The target was a capsular polysaccharide assembling protein CapF C-terminal domain-containing protein from a Deltaproteobacteria bacterium, possibly a single domain of it: MRGVSVRPVQTFTDPRGVLEKLHPEPVLGEVYLVRVAPGASRGHHLHRRMGEWFTAISGRGVLGLFAPETGELEHLPLHGARVYVPPGVAHALFAEVGDAPWVVLACAEGGHDPEDVERVVVPGPGGEGW

The starting binder was a nanobody of 121 residues: EVQLVESGGGLVQAGGSLRLSCAASGRTFSLKMVGWFRQAPGKERTFVARILWRIDSTYYADSVKGRFTISRDNAKNTVYLQMNSLKPEDTAIYYCAAKEGLTPKGEYDYWGQGTQVTVSS

Predicted structure:
């Protein structure tokens, strides 16, 4: 999908544990966690001017990406990856059914601006939103 | 397959209204999304509005927000475009398009023949 970037999360492992570099760029705006209940979805919007990076912390799910004019649709797992979502691409987080929430880190390119957000339903991987 | 037929175009004065219809026939149960596009003389075809087939989710180009309304009547397999406060720059051939699947490719699968809308100043 145009403007979407998928990059690996750099990790460093030794007998003491693992270091994961989830956001190796300068912080330009809000940083927050989204905790999505099992089987639920959250987001369903696009930004008019601002992009965001997403990466998974724990649990299982997919990031849905939807071009609202053309119907281009992708569902990307975030395991071991971080995804840049540009302005104009609608997105939502879809947690897998199960016993644990899906936790996703979001790093926005700016502060919160309600005028920058437009509600757009993103179709789910199992037909959710249809 | 699916066939789309537009109707309701014509000549109207600036500030006026028109309602376009897009009648769908054939395997319409497979559709996921219907949209309206327009092409002014000598210009590329551009997005106007779309509606998802099974839920009431709409999306509009900025140039028509607040003036145009897309809707559907599933019993008639028809999608409407209500165009209010028309401007001369709305003059174009209006096309209905439909999509069976939401895929990584952003291409609409079916297109109508178009209906002319002319807005006089």
């Amino acid at each position: 999908m145009r403007g979407v970037s998928v990059r690996p999360v750099q990790t460093f492992t030794d007998p003491r544990g693992v270091l994961e570099k989830l956001h190796p760029e300068p912080v330009l705006g809000e940083v927050y966690l989204v905790r999505v209940a099992p089987g639920a979805s959250r987001g369903h919007h696009l930004h008019r001017r601002m992009g965001e990076w997403f990466t998974a912390i724990s649990g299982r799910g997919v990031l849905g990406l939807f071009a609202p004019e053309t119907g281009e649709l992708e569902h990307l797992p975030l395991h071991g990856a971080r995804v840049y979502v540009p302005p104009g691409v609608a997105h939502a987080l879809f947690a897998e059914v199960g016993d644990a929430p899906w936790v996703v880190l979001a790093c926005a390119e700016g502060g919160h601006d309600p005028e920058d957000v437009e509600r757009v339903v993103v179709p789910g991987p199992g037909g959710e939103g249809w | 397959e699916v066939q789309l037929v537009e109707s309701g175009g014509g000549l109207v004065q600036a500030g006026g209204s028109l309602r376009l219809s897009c009648a769908a026939s054939g395997r319409t149960f497979s559709l996921k999304m219907v949209g309206w596009f327009r092409q002014a003389p000598g210009k590329e075809r551009t997005f106007v509005a779309r509606i998802l087939w099974r839920i009431d989710s709409t999306y509009y180009a900025d140039s028509v927000k607040g003036r145009f309304t897309i809707s559907r009547d599933n019993a008639k397999n028809t999608v409407y475009l209500q165009m209010n406060s028309l401007k001369p720059e709305d003059t174009a051939i209006y096309y209905c398009a439909a999509k069976e699947g939401l895929t990584p490719k952003g291409e609409y699968d079916y297109w109508g023949q178009g209906t002319q809308v002319t807005v006089s100043s």

Residues are numbered sequentially along each chain, not by an antibody scheme. All structures and binding effects here were model predictions, and experiments might show otherwise.

The site combined the target's strand residues L46, F66, G71 to E74 and E118 with its loop residues R48, P68 to T70, V120, V121, P123, G129 and W130. The binder's CDR2 and CDR3 met a hydrophobic patch around target F66, V121 and W130, and both loops reached the acidic stretch from target P68 to E74. From the binder's framework, D62 and K65 formed salt bridges with target R48 and E118, respectively.

The first mutant changed Y to H at position 59, and predicted affinity decreased sharply. In the starting design, this CDR2 tyrosine had rested against target L46, P68, E69, E118 and V120. With histidine, no reliable binding arrangement emerged. The smaller, more polar ring probably could not cover the same nonpolar surface.

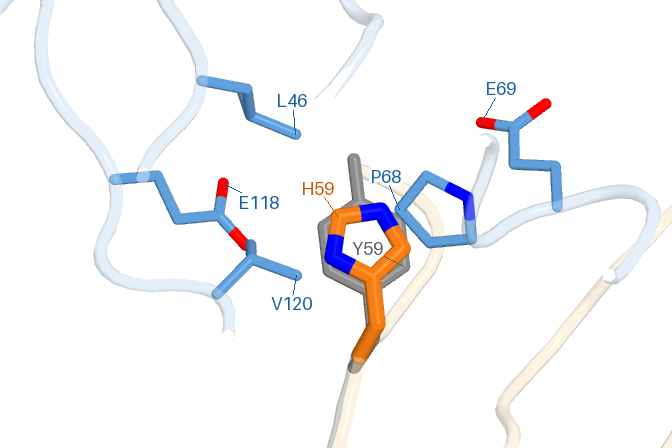
Y to H at position 59 beside target L46, P68, E69, E118 and V120, with the old side chain gray, the new one orange and target residues blue. Only one of the repeated predictions is pictured each time, with dashes for its possible hydrogen bonds; the description keeps to bonds found in a majority of the models.

Changing T to Y at position 103, in CDR3, was strongly disfavored by the calculation. The threonine had made a backbone-to-backbone hydrogen bond with target L73, whereas the mutant could not be placed with confidence. Tyrosine offers the same backbone groups, so its bulk may have kept the chains from approaching closely enough to pair.

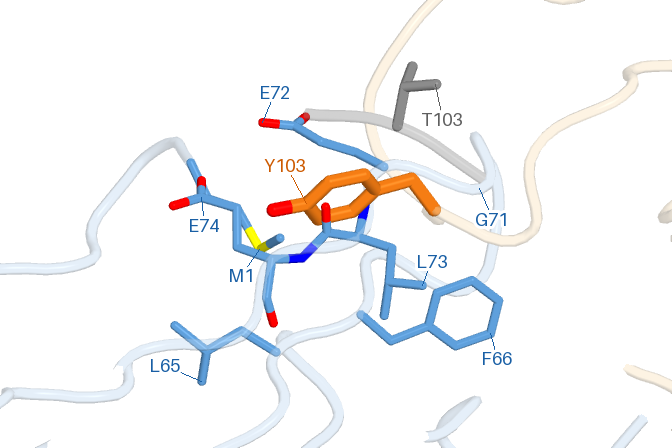
T to Y at position 103, overlaid on the earlier pose near target F66 and G71 to E74.

A double mutant, L to I at position 52 and S to Y at position 57, underperformed badly in silico. In CDR2, L52 had only grazed target F66 and W130, while S57 lay against target V121. The mutant's position on the target was uncertain. Either a large ring in place of serine or the altered branching at 52 could have spoiled the fit.

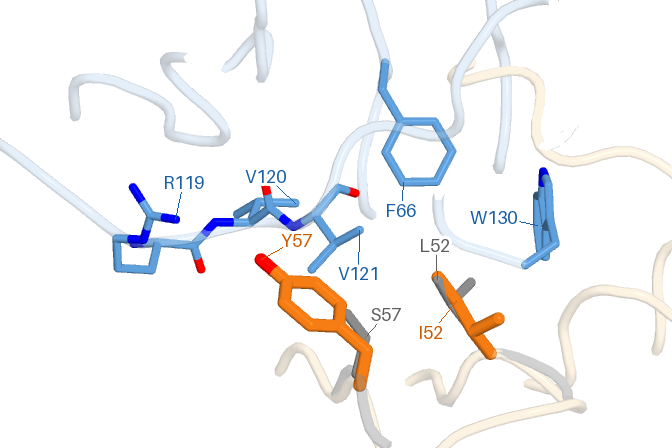
L to I at position 52 and S to Y at position 57, overlaid on the earlier pose near target F66, V121 and W130.

With L to F at position 52 and L to F at position 102, predicted affinity increased. Where leucine had made only glancing contact, the binder's F52 now packed against target F66, V121 and W130. In CDR3, F102 kept the leucine's target partners: F66, G71, L73, P123 and W130. Elsewhere, binder K99 gained contact with target T70, and binder P104 lost contact with target E74. Broad aromatic rings plausibly filled this hydrophobic patch more completely, although the gain could not be assigned to either mutation alone. This became the best design so far, and both phenylalanines were carried forward.

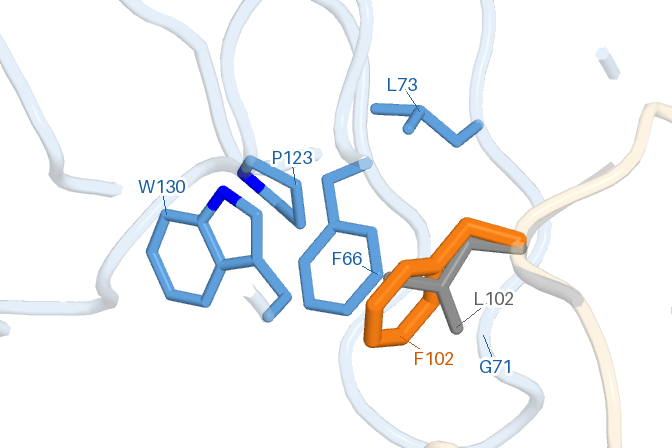
L to F at position 102, with target F66, G71, L73, P123 and W130.

Replacing Y with T at position 59 gave a much lower predicted affinity than the best design so far. The tyrosine's contacts, reaching from target L46 to V120, gave way to no dependable complex. Threonine retains a hydroxyl group but is presumably too short to span that surface.

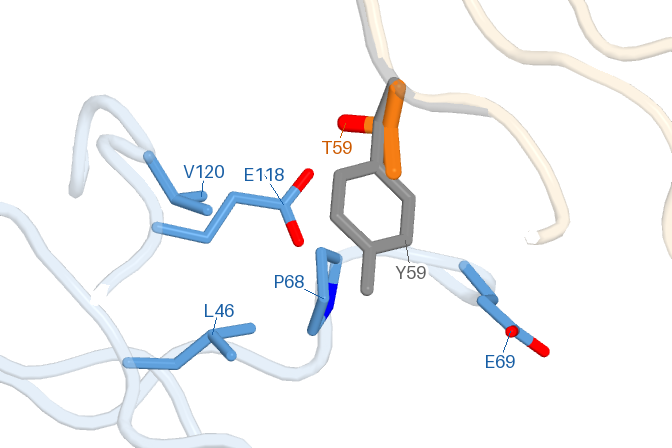
Y to T at position 59, superimposed on the earlier pose with target L46, P68, E69, E118 and V120.

The combination of M to V at position 33 and F to M at position 102 was expected to hurt considerably. The binder's M33, in CDR1, had touched target T70 and G71, and F102 had occupied the hydrophobic patch. The model found no convincing placement for the mutant. Valine has less reach than methionine, and methionine lacks phenylalanine's flat, rigid face, so either mutation might have loosened the packing.

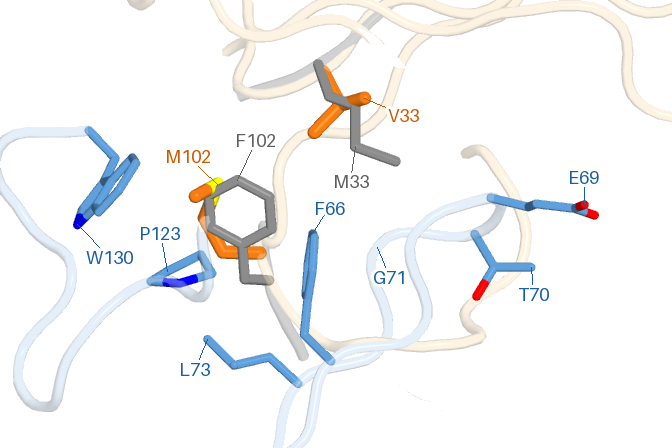
M to V at position 33 and F to M at position 102, overlaid on the earlier pose near target F66, T70, G71 and W130.

Predicted affinity also fell steeply for F to A at position 52 together with Y to R at position 59. This removed the ring lying against target F66, V121 and W130 as well as the one beside target P68, and the binding mode became uncertain. Arginine might have seemed a match for target E69 and E118, but its own effect could not be separated from that of the alanine.

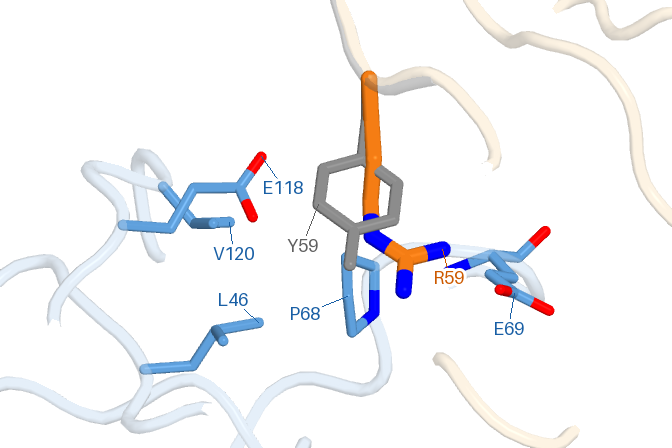
Y to R at position 59, superimposed on the earlier pose with target L46, P68, E69, E118 and V120.

The calculation heavily disfavored Y to V at position 59 paired with T to Q at position 103. Neither the tyrosine's packing nor the threonine's backbone bond to target L73 could be followed into a trustworthy model of the mutant. Both positions had already proved sensitive to single mutations, so the short valine, the longer glutamine or both could have been responsible.

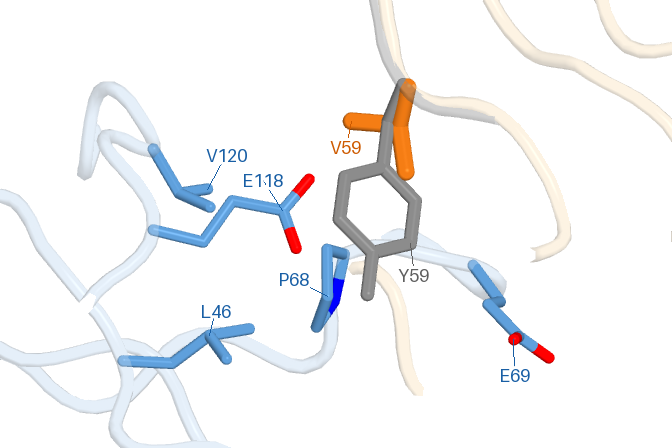
Y to V at position 59, overlaid on the earlier pose with target L46, P68, E69, E118 and V120.

A mutant with I to P at position 55 underperformed in silico by a wide margin. In the best design so far, this CDR2 isoleucine leaned on target W130; with proline, the complex was poorly defined. Proline restricts the backbone and removes its amide hydrogen, so it may have distorted the loop besides offering less surface to the tryptophan.

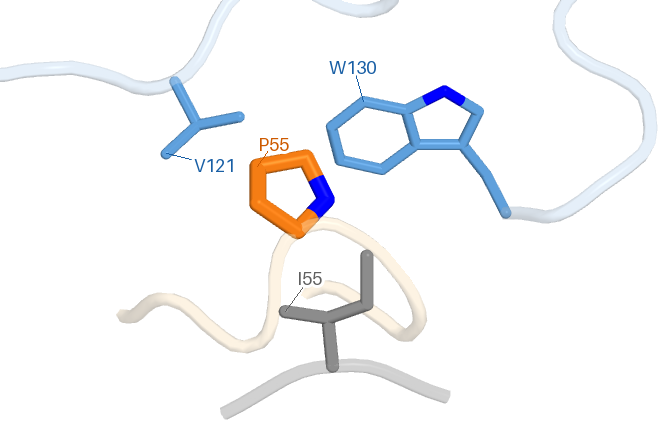
I to P at position 55, set onto the earlier pose beside target V121 and W130.

When F to A at position 52 was made alone, predicted affinity was far lower. No credible arrangement replaced the one in which F52 met target F66, V121 and W130. This mutation was therefore sufficient for a large loss, even with Y59 intact. Since the starting leucine had supported a modelled complex, the position seemed to need hydrophobic bulk that a methyl group could not supply.

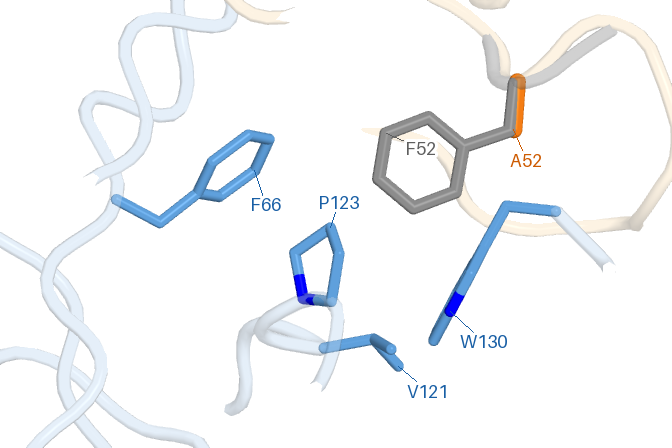
F to A at position 52, overlaid on the earlier pose with target F66, V121, P123 and W130.

Exchanging Y for L at position 108 was expected to hurt binding greatly. This CDR3 tyrosine had formed a hydrogen bond to the backbone of target E69 and rested against T70. The leucine mutant had no well-supported pose. Leucine preserves nonpolar character but has neither a ring nor a hydroxyl, which suggested that hydrophobicity alone was insufficient here.

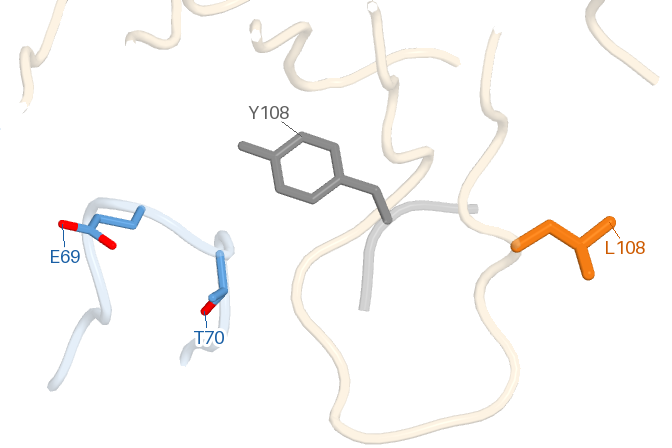
Y to L at position 108, superimposed on the earlier pose beside target E69 and T70.

The mutant with G to R at position 101 outperformed the best design so far in silico. Neither the glycine nor the arginine made a lasting contact with the target, so the contacts did not explain the gain. Replacing glycine may have stiffened CDR3 beside F102, or the positive charge may have complemented the acidic site from a distance, but both ideas were conjecture. R101 was carried forward with the two phenylalanines in the new best design so far.

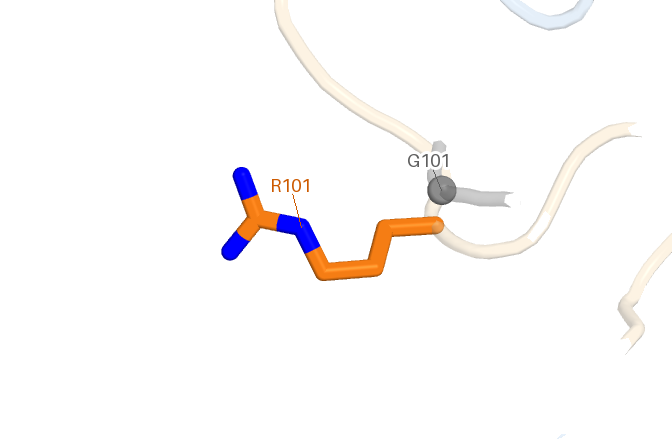
G to R at position 101, with no target residue near enough to be drawn.

On that background, Y to K at position 59 caused a large decrease in predicted affinity. The tyrosine had lain against target E69 and E118 as well as nonpolar L46, P68 and V120, yet lysine produced no reliable complex. The opportunity for a salt bridge apparently did not compensate for losing the broad ring.

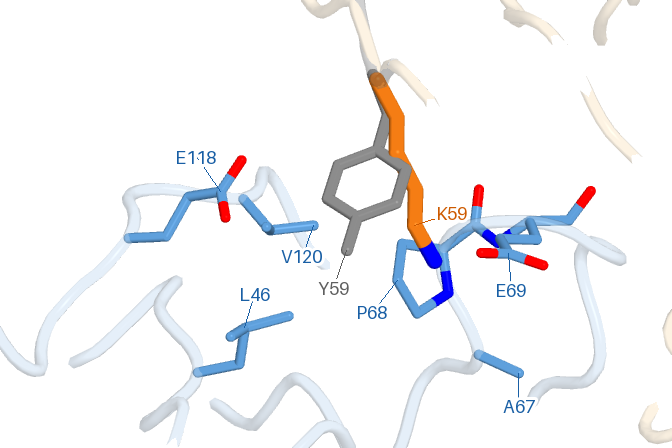
Y to K at position 59, overlaid on the earlier pose with target L46, P68, E69, E118 and V120.

Predicted affinity was lower with Y to E at position 108, though the drop was less severe than with leucine. The glutamate lost the hydrogen bond to target E69 and only brushed T70. The rest of the interface shifted: binder R50 gained a hydrogen bond to the E69 backbone, M33 reached target F66, and F52 reached target P123. Meanwhile, binder F52, Y59 and F102 lost contact with target V121, V120 and G71, respectively. The tyrosine thus seemed to help hold the wider interface in register.

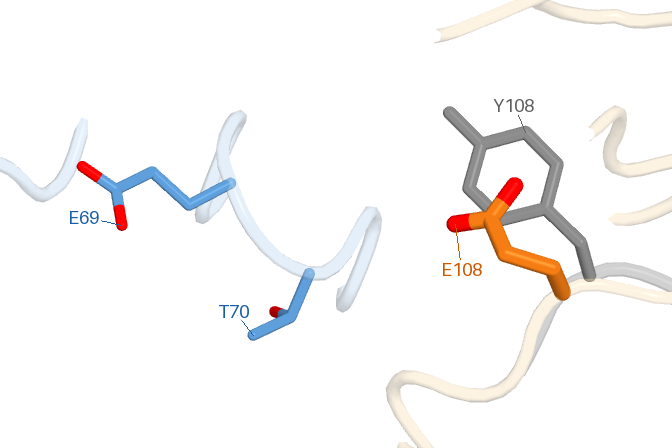
Y to E at position 108, with target E69 and T70.

The opposite charge, Y to K at position 108, was strongly disfavored by the calculation. The tyrosine's hold on target E69 and T70 was gone, and the binder could not be confidently positioned. Attraction to E69 would have suggested lysine over glutamate, so simple charge pairing did not explain their order. All three replacements lacked the hydroxyl-bearing ring, the likeliest common cause of their losses.

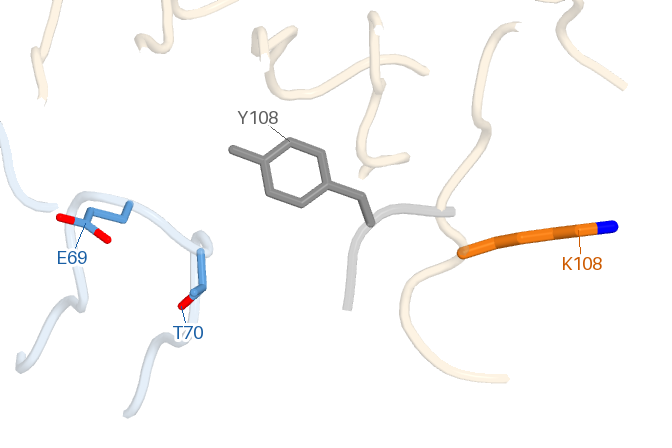
Y to K at position 108, set onto the earlier pose beside target E69 and T70.

Combining Y to I at position 59 with P to A at position 104 gave a far lower predicted affinity. In the best design so far, the CDR3 proline again touched target E74, and Y59 retained its broad contact around target P68. The mutant yielded no dependable model. Losing the tyrosine could have sufficed, judging from the other mutations there, so the effect of the alanine remained unknown.

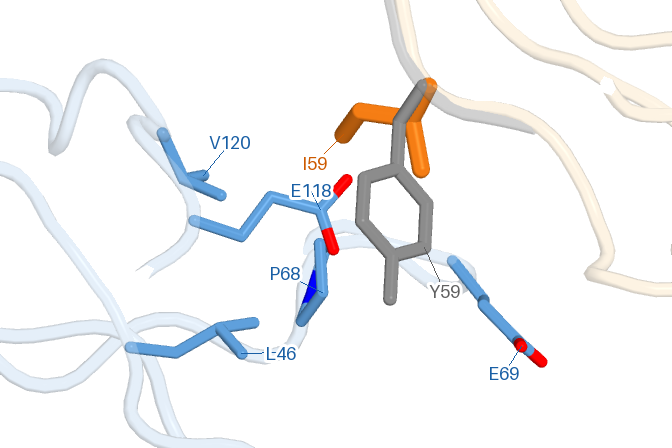
Y to I at position 59, overlaid on the earlier pose with target L46, P68, E69, E118 and V120.

The best design overall carried L to F at position 52, G to R at position 101 and L to F at position 102. Its predicted affinity was much higher than that of the start, although confidence in the modelled interface was only moderate. Its sequence was: EVQLVESGGGLVQAGGSLRLSCAASGRTFSLKMVGWFRQAPGKERTFVARIFWRIDSTYYADSVKGRFTISRDNAKNTVYLQMNSLKPEDTAIYYCAAKERFTPKGEYDYWGQGTQVTVSS

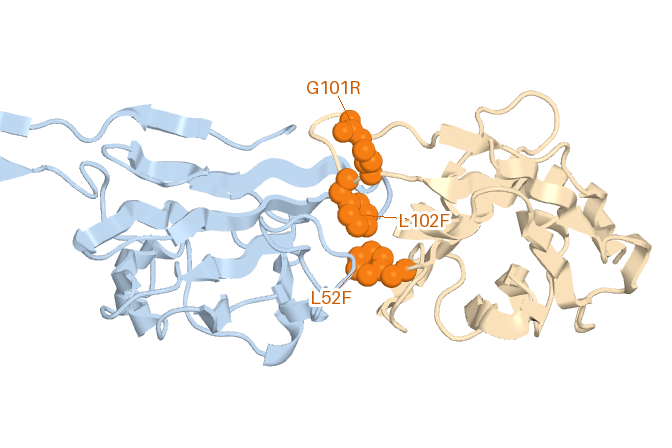
The final complex, with the target pale blue, the binder pale orange and side chains differing from the start shown as orange spheres.

Against this target, the predictions favored large hydrophobic side chains over the patch around F66, V121, P123 and W130, best supplied by phenylalanines at binder positions 52 and 102 together, with I55 beside the tryptophan. They favored tyrosine at position 59, spanning the surface around target P68, and at position 108, bonding to the target E69 backbone. Threonine was preferred at 103, where the backbone paired with target L73, and arginine was preferred to glycine at 101 for reasons left unresolved. The binder's R50 hydrogen bond and its D62 and K65 salt bridges persisted but were never tested. The calculations argued against alanine at 52, proline at 55, tyrosine at 103, and trading Y59 or Y108 for smaller or charged residues, even where nearby target glutamates made a positive charge look attractive.